Researcher: The target is a putative RNA-directed DNA polymerase from the 50 kb inversion clade, possibly just one domain of it, and the binder is a nanobody.

Target sequence: MSKFDIEKFDGKISFSIWRVQMRVVLIQSRLKKVLDGKSKKPTSMTDDQWDELDEKTLSSIQLCLSNEVLLEVANKETVAALWLKLETLYMT

Starting design: QVQLQESGGGLVQAGGSLRVSCAASGRVSSIWVTAWFRQAPGKEREFLAAMFRSGRTHYGDSVRGRFTISRDYAKNSVDLQLDGLRPEDTAVYYCAASLINLLEFSEEYYHYWGQGTQVTVSS

Predicted structure:
């Protein structure tokens, strides 16, 4: 399991700062496209490969969230859906 | 908030079987993984099996083939069937839940724990 070295987002620290840090880590891991959803899947990648990448990325982002935040996004089953919900709840 | 309650522990003779159940209440739809652990006196907590929201299962190496995790939809529980029990299976059996779609099953990844149910296997 990939583990990012980033402060957990708890709904109390600045989401805008945490968001930048998270995006930088995902760019460095070549995972930024997963945030944008399946429309950004490379043509060289199968749907099954995309789904596996999305699942692993989802797990990694969830590890960077506190229990309280996890409860608010628990029903989001893709990275794109999770990310959109976080932005909706916390980006002001 | 999620609450977990184990049941079904007790005393059983070697070679016997027992079914332990984990009932979840509260924000149950937030649970991604429900798992069973055990802890014998003086030992570290040991992962046994996990049930994912999707129905996928994963077993620890030491119990593969002897223990079976399943979901009981009538009771809304995640159960662990313990077959071929031996005295060394004596332990407190714990239910745990994670809010994360886990790829690793170490105990630090679980957010909620039950109080445990004692399983004692006599010779």

How does the nanobody sit?

Modeller: All structures and outcomes here are computed predictions, not laboratory measurements. Numbering runs sequentially along each chain, without an antibody scheme. The binder's CDR3 lies against a helical surface running from target E55 to L71. CDR1 and CDR2 reach the target loop holding A74 and E77, and CDR2 also pairs with target E55.

Researcher: What does V28T+S30V do in CDR1? Binder V28 has no steady contact, and S30 only grazes target L71 and A74.

Modeller: It is predicted to improve binding and becomes the best design so far. V30 packs against both target residues, while T28 makes no lasting contact. A few CDR3 contacts with target M1 and N67 drop away. Valine probably suits this nonpolar patch better than serine, though the two mutations aren't tested separately.

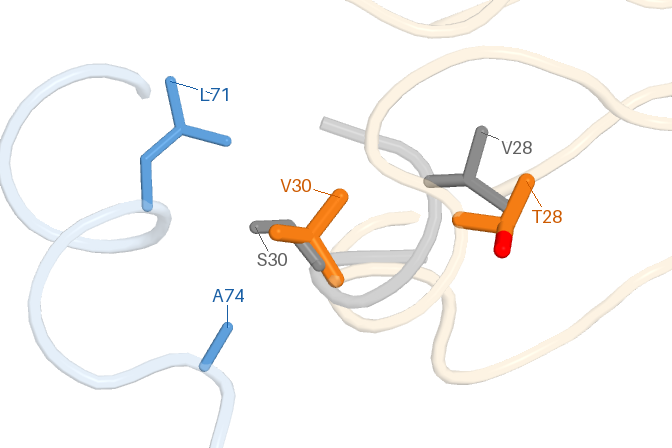
S30V and V28T with target L71 and A74; in close-ups, old side chains are gray, new ones orange and target residues blue. Only one of the repeated predictions is pictured each time, with dashes for its possible hydrogen bonds; some don't hold up in repeat predictions, and the text doesn't count them.

Researcher: And V33I+S54R, in CDR1 and CDR2? Neither original residue holds a contact with the target.

Modeller: The modelled interaction gets weaker, so the pair is dropped. Neither replacement engages the target, and binder W32 loses its hydrogen bond to the backbone of target A74, which suggests an indirect disturbance.

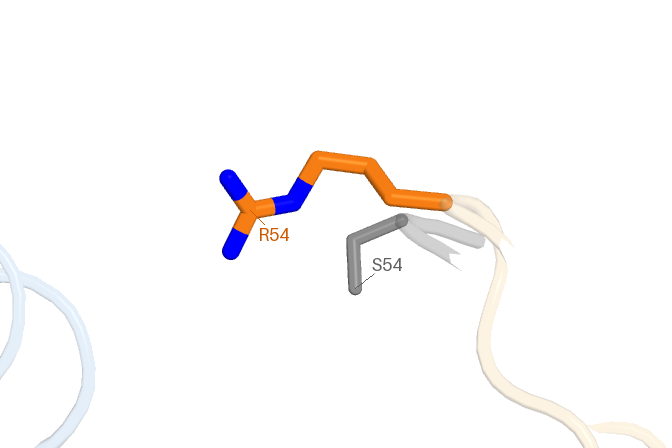
S54R, with no target residue near enough to draw.

Researcher: F52H+Y110F, in CDR2 and CDR3, also replaces residues without steady contacts. How does it fare?

Modeller: This variant outperforms the best design so far in silico and takes its place. H52 just brushes target E55, and F110 stays out of contact. A polar ring may suit that acidic neighbour, but so little contact hardly explains the gain.

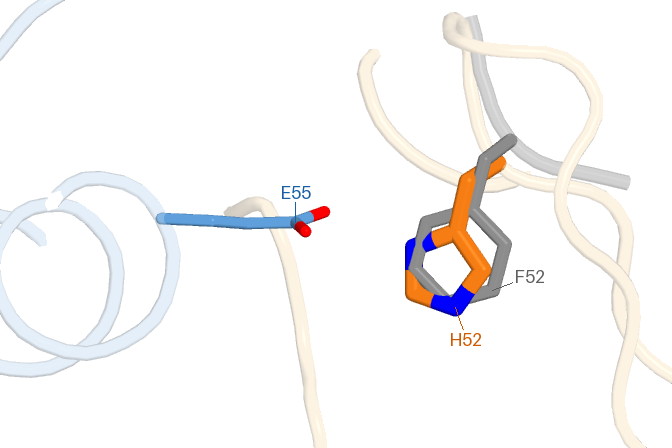
F52H with target E55.

Researcher: What about L99V+E104L in CDR3? Binder L99 packs against target N67, L70 and L71, while E104 currently holds no contact.

Modeller: It is predicted to bind much more weakly and is discarded. V99 reaches only target L70, and although L104 meets target M1, binder W32 loses its packing against target K76. Valine is probably too short to span leucine's patch.

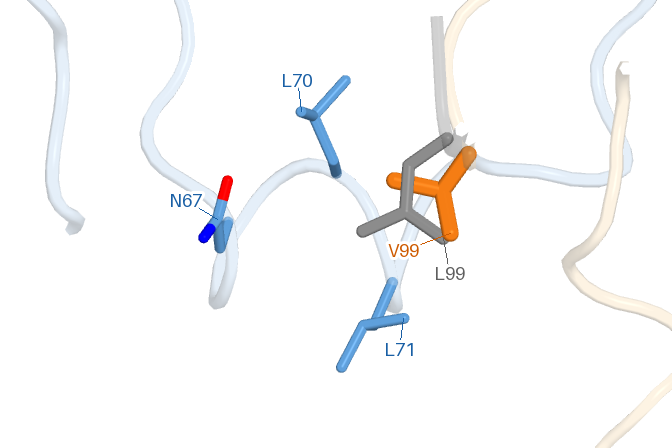
L99V with target N67, L70 and L71.

Researcher: How about N101F+Y109F? Binder N101 hydrogen-bonds to target E55 and, through its backbone, to S59 and Q62. Binder Y109 now bonds to target K3 and rests against K3 and L63.

Modeller: The pair is predicted to be harmful and isn't kept. F101 retains the backbone bonds and packs against target E55 and L58, but its ring cannot hydrogen-bond to E55. F109 loses its contacts. Removing either polar group could be costly.

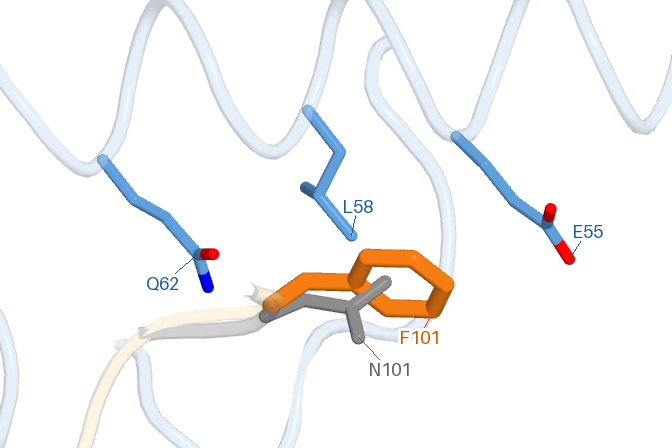
N101F with target E55, L58 and Q62.

Researcher: What happens with R53L+H111L? Binder R53 forms a salt bridge with target E77 and a hydrogen bond to the A74 backbone. Binder H111 bonds to target N67.

Modeller: The modelled interaction gets far weaker, and both mutations are rejected. L53 merely skims target E77, L111 packs against N67 without bonding, and binder Y109 loses its bond to target K3. Leucine offers neither charge nor a side-chain donor, which these sites likely need.

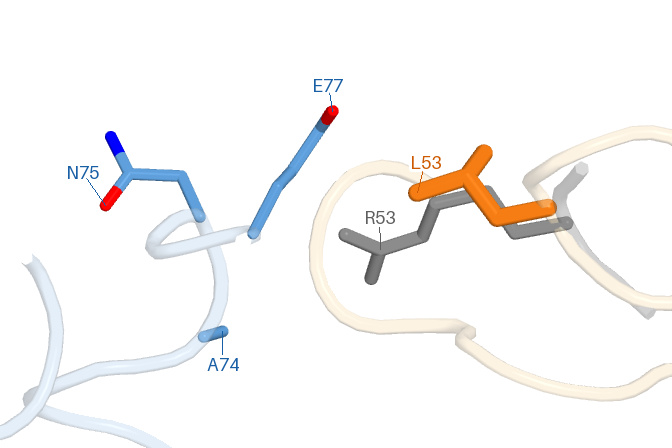
R53L with target A74, N75 and E77.

Researcher: And I100L+N101Y? Binder I100 sits against target Q62, L63 and L70, next to N101 with its bonds to target E55, S59 and Q62.

Modeller: That underperforms badly in silico and is set aside. Y101 keeps those bonds and packs against E55, but both L100 and binder Y109 lose target L63. Isoleucine's branching may fit this surface better, or tyrosine may crowd the loop.

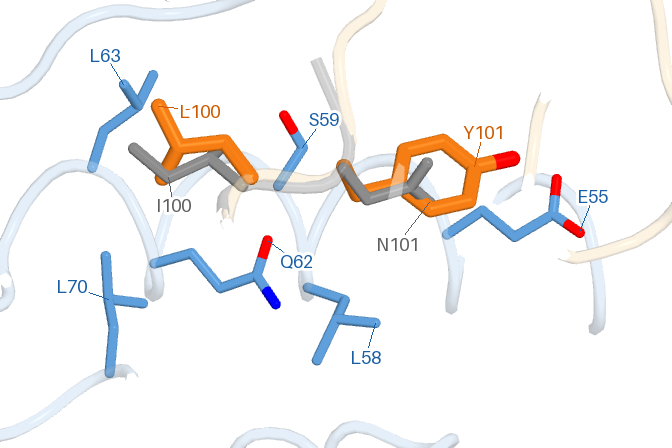
N101Y and I100L with target E55, L58, S59, Q62, L63 and L70.

Researcher: What of H52S+L103V? Binder H52 brushes target E55, and L103 leans on target K56 and S59.

Modeller: It is predicted to impair binding, so it isn't carried forward. S52 makes no steady contact, and V103 only grazes target S59. Binder W32 and Y109 also lose their hydrogen bonds to target A74 and K3. The shorter side chains probably lack the reach.

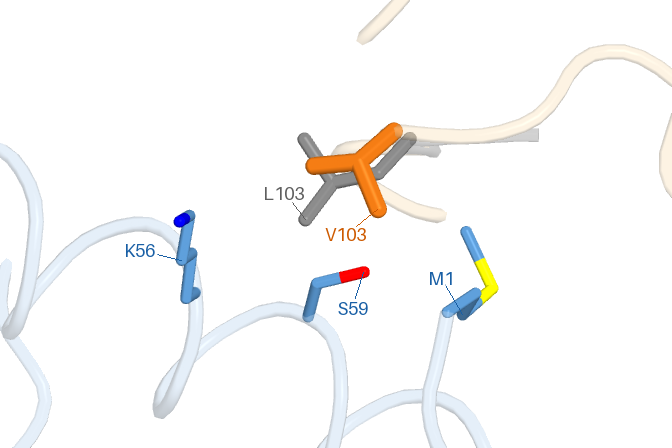
L103V with target M1, K56 and S59.

Researcher: How does I100Q+N101L do? Binder I100 covers target Q62, L63 and L70, and N101's side chain bonds to target E55.

Modeller: Predicted binding is far weaker, and the variant is dropped. Q100 misses target L63. L101 keeps the backbone bonds but only packs against E55, and binder Y109's bond to target K3 goes. Putting an amide among leucines and a hydrocarbon beside a carboxylate plausibly mismatches both sites.

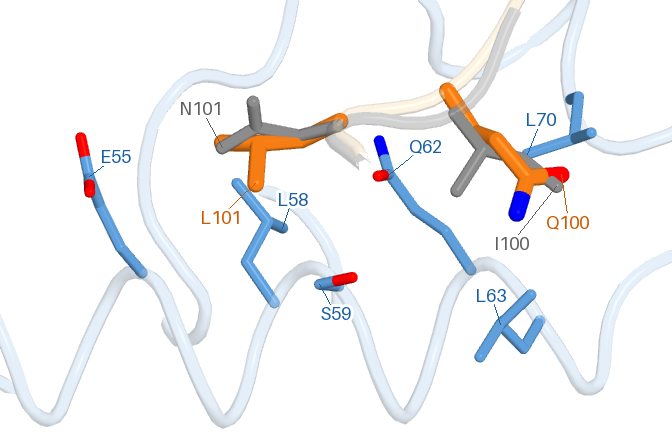
N101L and I100Q with target E55, L58, S59, Q62, L63 and L70.

Researcher: What about V33I+H111Q? Binder V33 has no steady contact, and H111 hydrogen-bonds to target N67.

Modeller: This variant is predicted to bind more tightly and is now the best design so far. Q111 both bonds to and packs against N67, while I33 stays off the target. Binder W32's packing against target K76 and Y109's bond to target K3 are lost, so they seem dispensable. Glutamine's flexible amide may pair well with asparagine, though I33 could contribute indirectly.

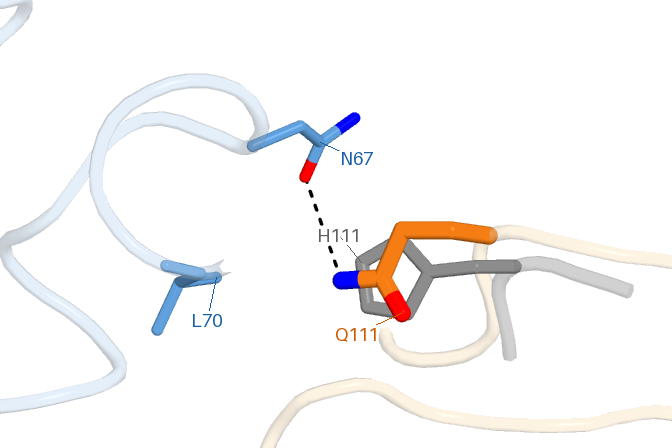
H111Q with target N67 and L70.

Researcher: And L103M+Y112R in CDR3? Binder L103 now packs against target M1, E55, K56 and S59, while Y112 grazes target L71.

Modeller: The modelled interaction weakens, so neither mutation stays. M103 keeps only E55 and S59, R112 has no steady contact, and binder Q111 loses its bond to target N67. Leucine's branched tip may fill this site better than a slender methionine.

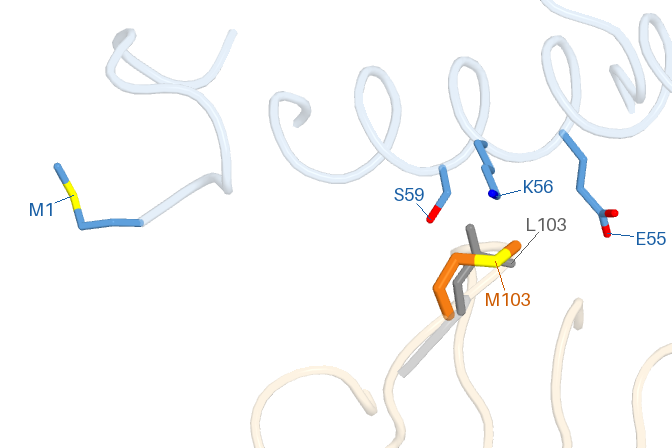
L103M with target M1, E55, K56 and S59.

Researcher: What does R56F+N101Y do? Both binder residues engage target E55, R56 by a salt bridge and N101 by a hydrogen bond.

Modeller: It is predicted to be very harmful and is rejected. F56 loses contact, Y101 still bonds to E55, and binder L99 slips off target N67. The lost charge pair is a likely cause, although Y101 appears in both this and an earlier large setback.

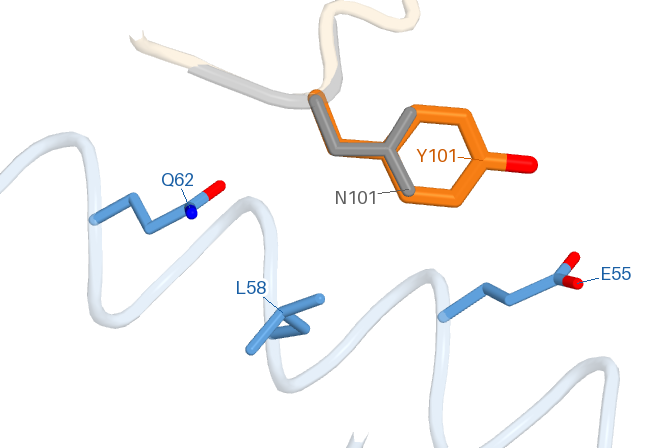
N101Y with target E55, L58 and Q62.

Researcher: How about E104D+Y112W? Binder E104 and Y112 lightly touch target M1 and L71, respectively.

Modeller: It underperforms in silico and isn't retained. D104 loses its touch, and W112 still only grazes L71. Such small contact changes leave the decline unexplained.

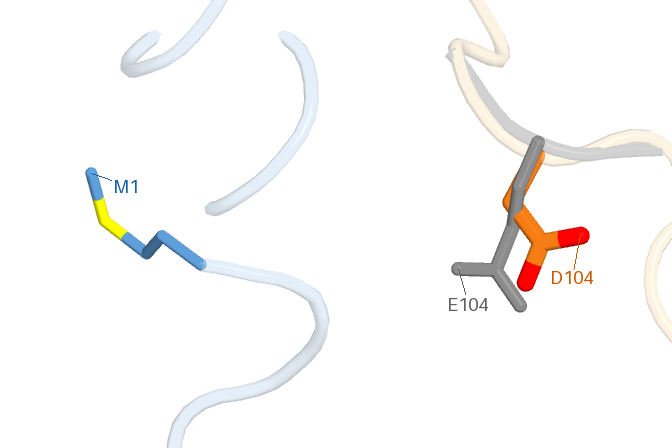
E104D with target M1.

Researcher: And I100V+N101H? Binder I100 packs against target Q62, L63 and L70, and N101 bonds to target E55, S59 and Q62.

Modeller: This pair is predicted to bind more weakly and is left behind. V100 keeps all three partners. H101 preserves the backbone bonds and packs against target E55 and L58, but lacks the bond to E55. Since tyrosine keeps that bond and its variants still fall short, asparagine's compact shape may matter alongside its polarity.

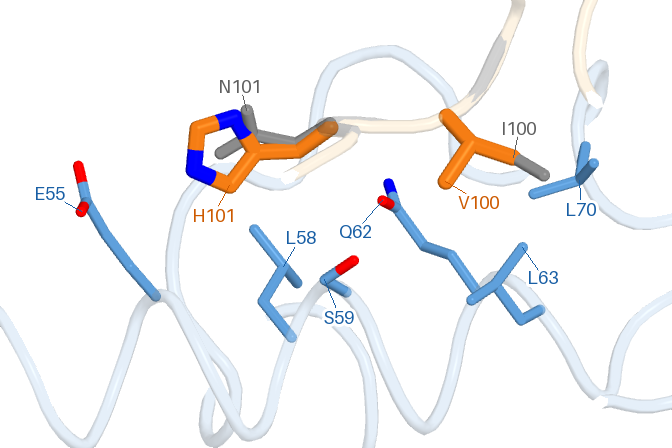
N101H and I100V with target E55, L58, S59, Q62, L63 and L70.

Researcher: What happens with V30A+W32L? Binder V30 rests on target L71 and A74. Binder W32 packs against target L58 and E77 and bonds to the A74 backbone.

Modeller: It is predicted to impair binding severely and is discarded. No reliable bound arrangement emerges, so I can't describe new contacts. Shrinking both residues plausibly removes CDR1's foothold.

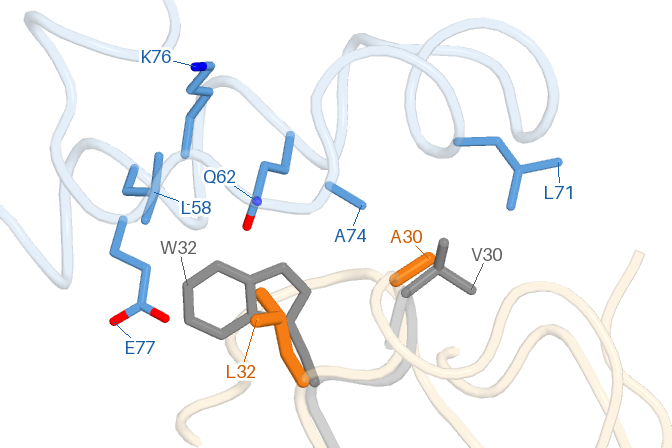
W32L and V30A with target L58, Q62, L71, A74, K76 and E77.

Researcher: What about H52F+Q111H, which restores two starting residues? Binder H52 brushes target E55, and Q111 bonds to and packs against target N67.

Modeller: The modelled interaction gets much weaker, so H52 and Q111 stay. F52 has no steady contact, and H111 keeps the bond but loses the packing. This suggests that at least one of H52 and Q111 matters, though the contact changes look modest for such a drop.

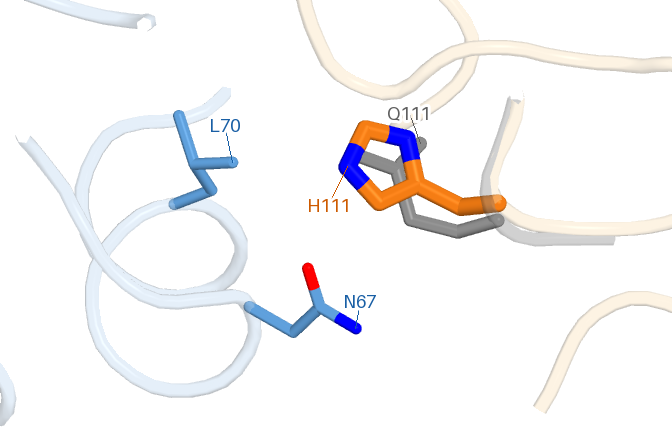
Q111H with target N67 and L70.

Researcher: And W32L+H52K? Binder W32 engages target L58, A74 and E77, while H52 just reaches target E55.

Modeller: It underperforms heavily in silico and is dropped, with no trustworthy placement on the target. Both variants containing W32L end this way, which points to tryptophan's broad ring and hydrogen-bond donor as an anchor, though that mutation never appears alone.

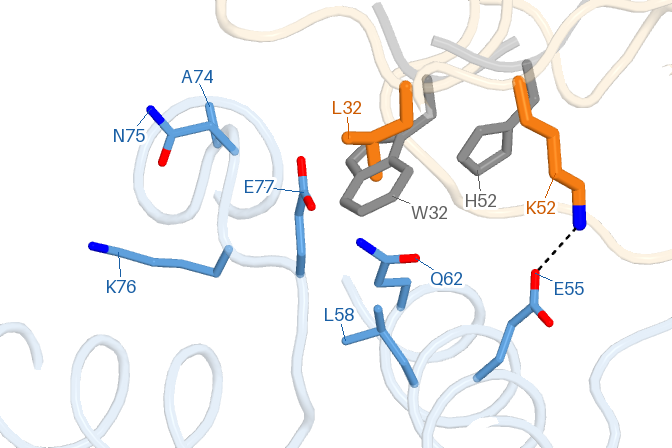
W32L and H52K with target E55, L58, Q62, A74, N75, K76 and E77.

Researcher: Which design comes out best overall?

Modeller: The one carrying V28T+S30V+V33I+F52H+Y110F+H111Q. It is predicted to bind far more tightly than the starting design, with a confidently modelled interface.

Final sequence: QVQLQESGGGLVQAGGSLRVSCAASGRTSVIWITAWFRQAPGKEREFLAAMHRSGRTHYGDSVRGRFTISRDYAKNSVDLQLDGLRPEDTAVYYCAASLINLLEFSEEYFQYWGQGTQVTVSS

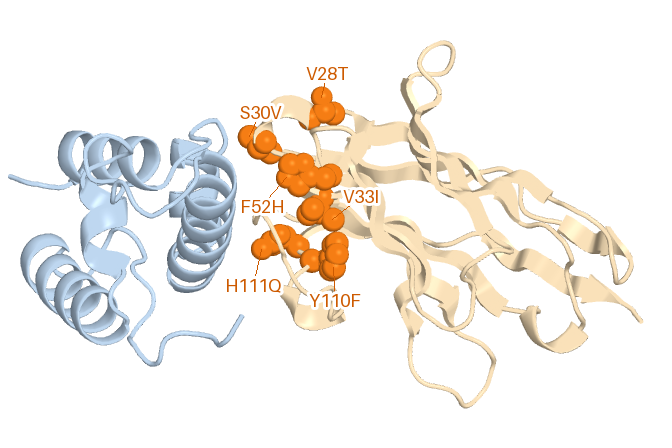
The final complex, with the target pale blue, the binder pale orange and side chains that differ from the start as orange spheres.

Researcher: So what does this target want from a binder?

Modeller: The predictions favor branched nonpolar side chains along the helical surface: binder L99 against target N67, L70 and L71, I100 against target Q62, L63 and L70, and L103 against target M1, E55, K56 and S59. Binder V30 covers target L71 and A74, and the large W32 spans target L58 and the A74 to E77 loop.

They also favor positive charge at binder R53 and R56, facing target E77 and E55, and amides at binder N101 and Q111, bonding to target E55 and N67. Binder H52 is worth keeping, although its role is unclear. With mutations always paired, individual roles remain inferences, but the predictions argue against shortening the packing residues, putting rings at binder position 101, or replacing the charged and hydrogen-bonding side chains with nonpolar ones.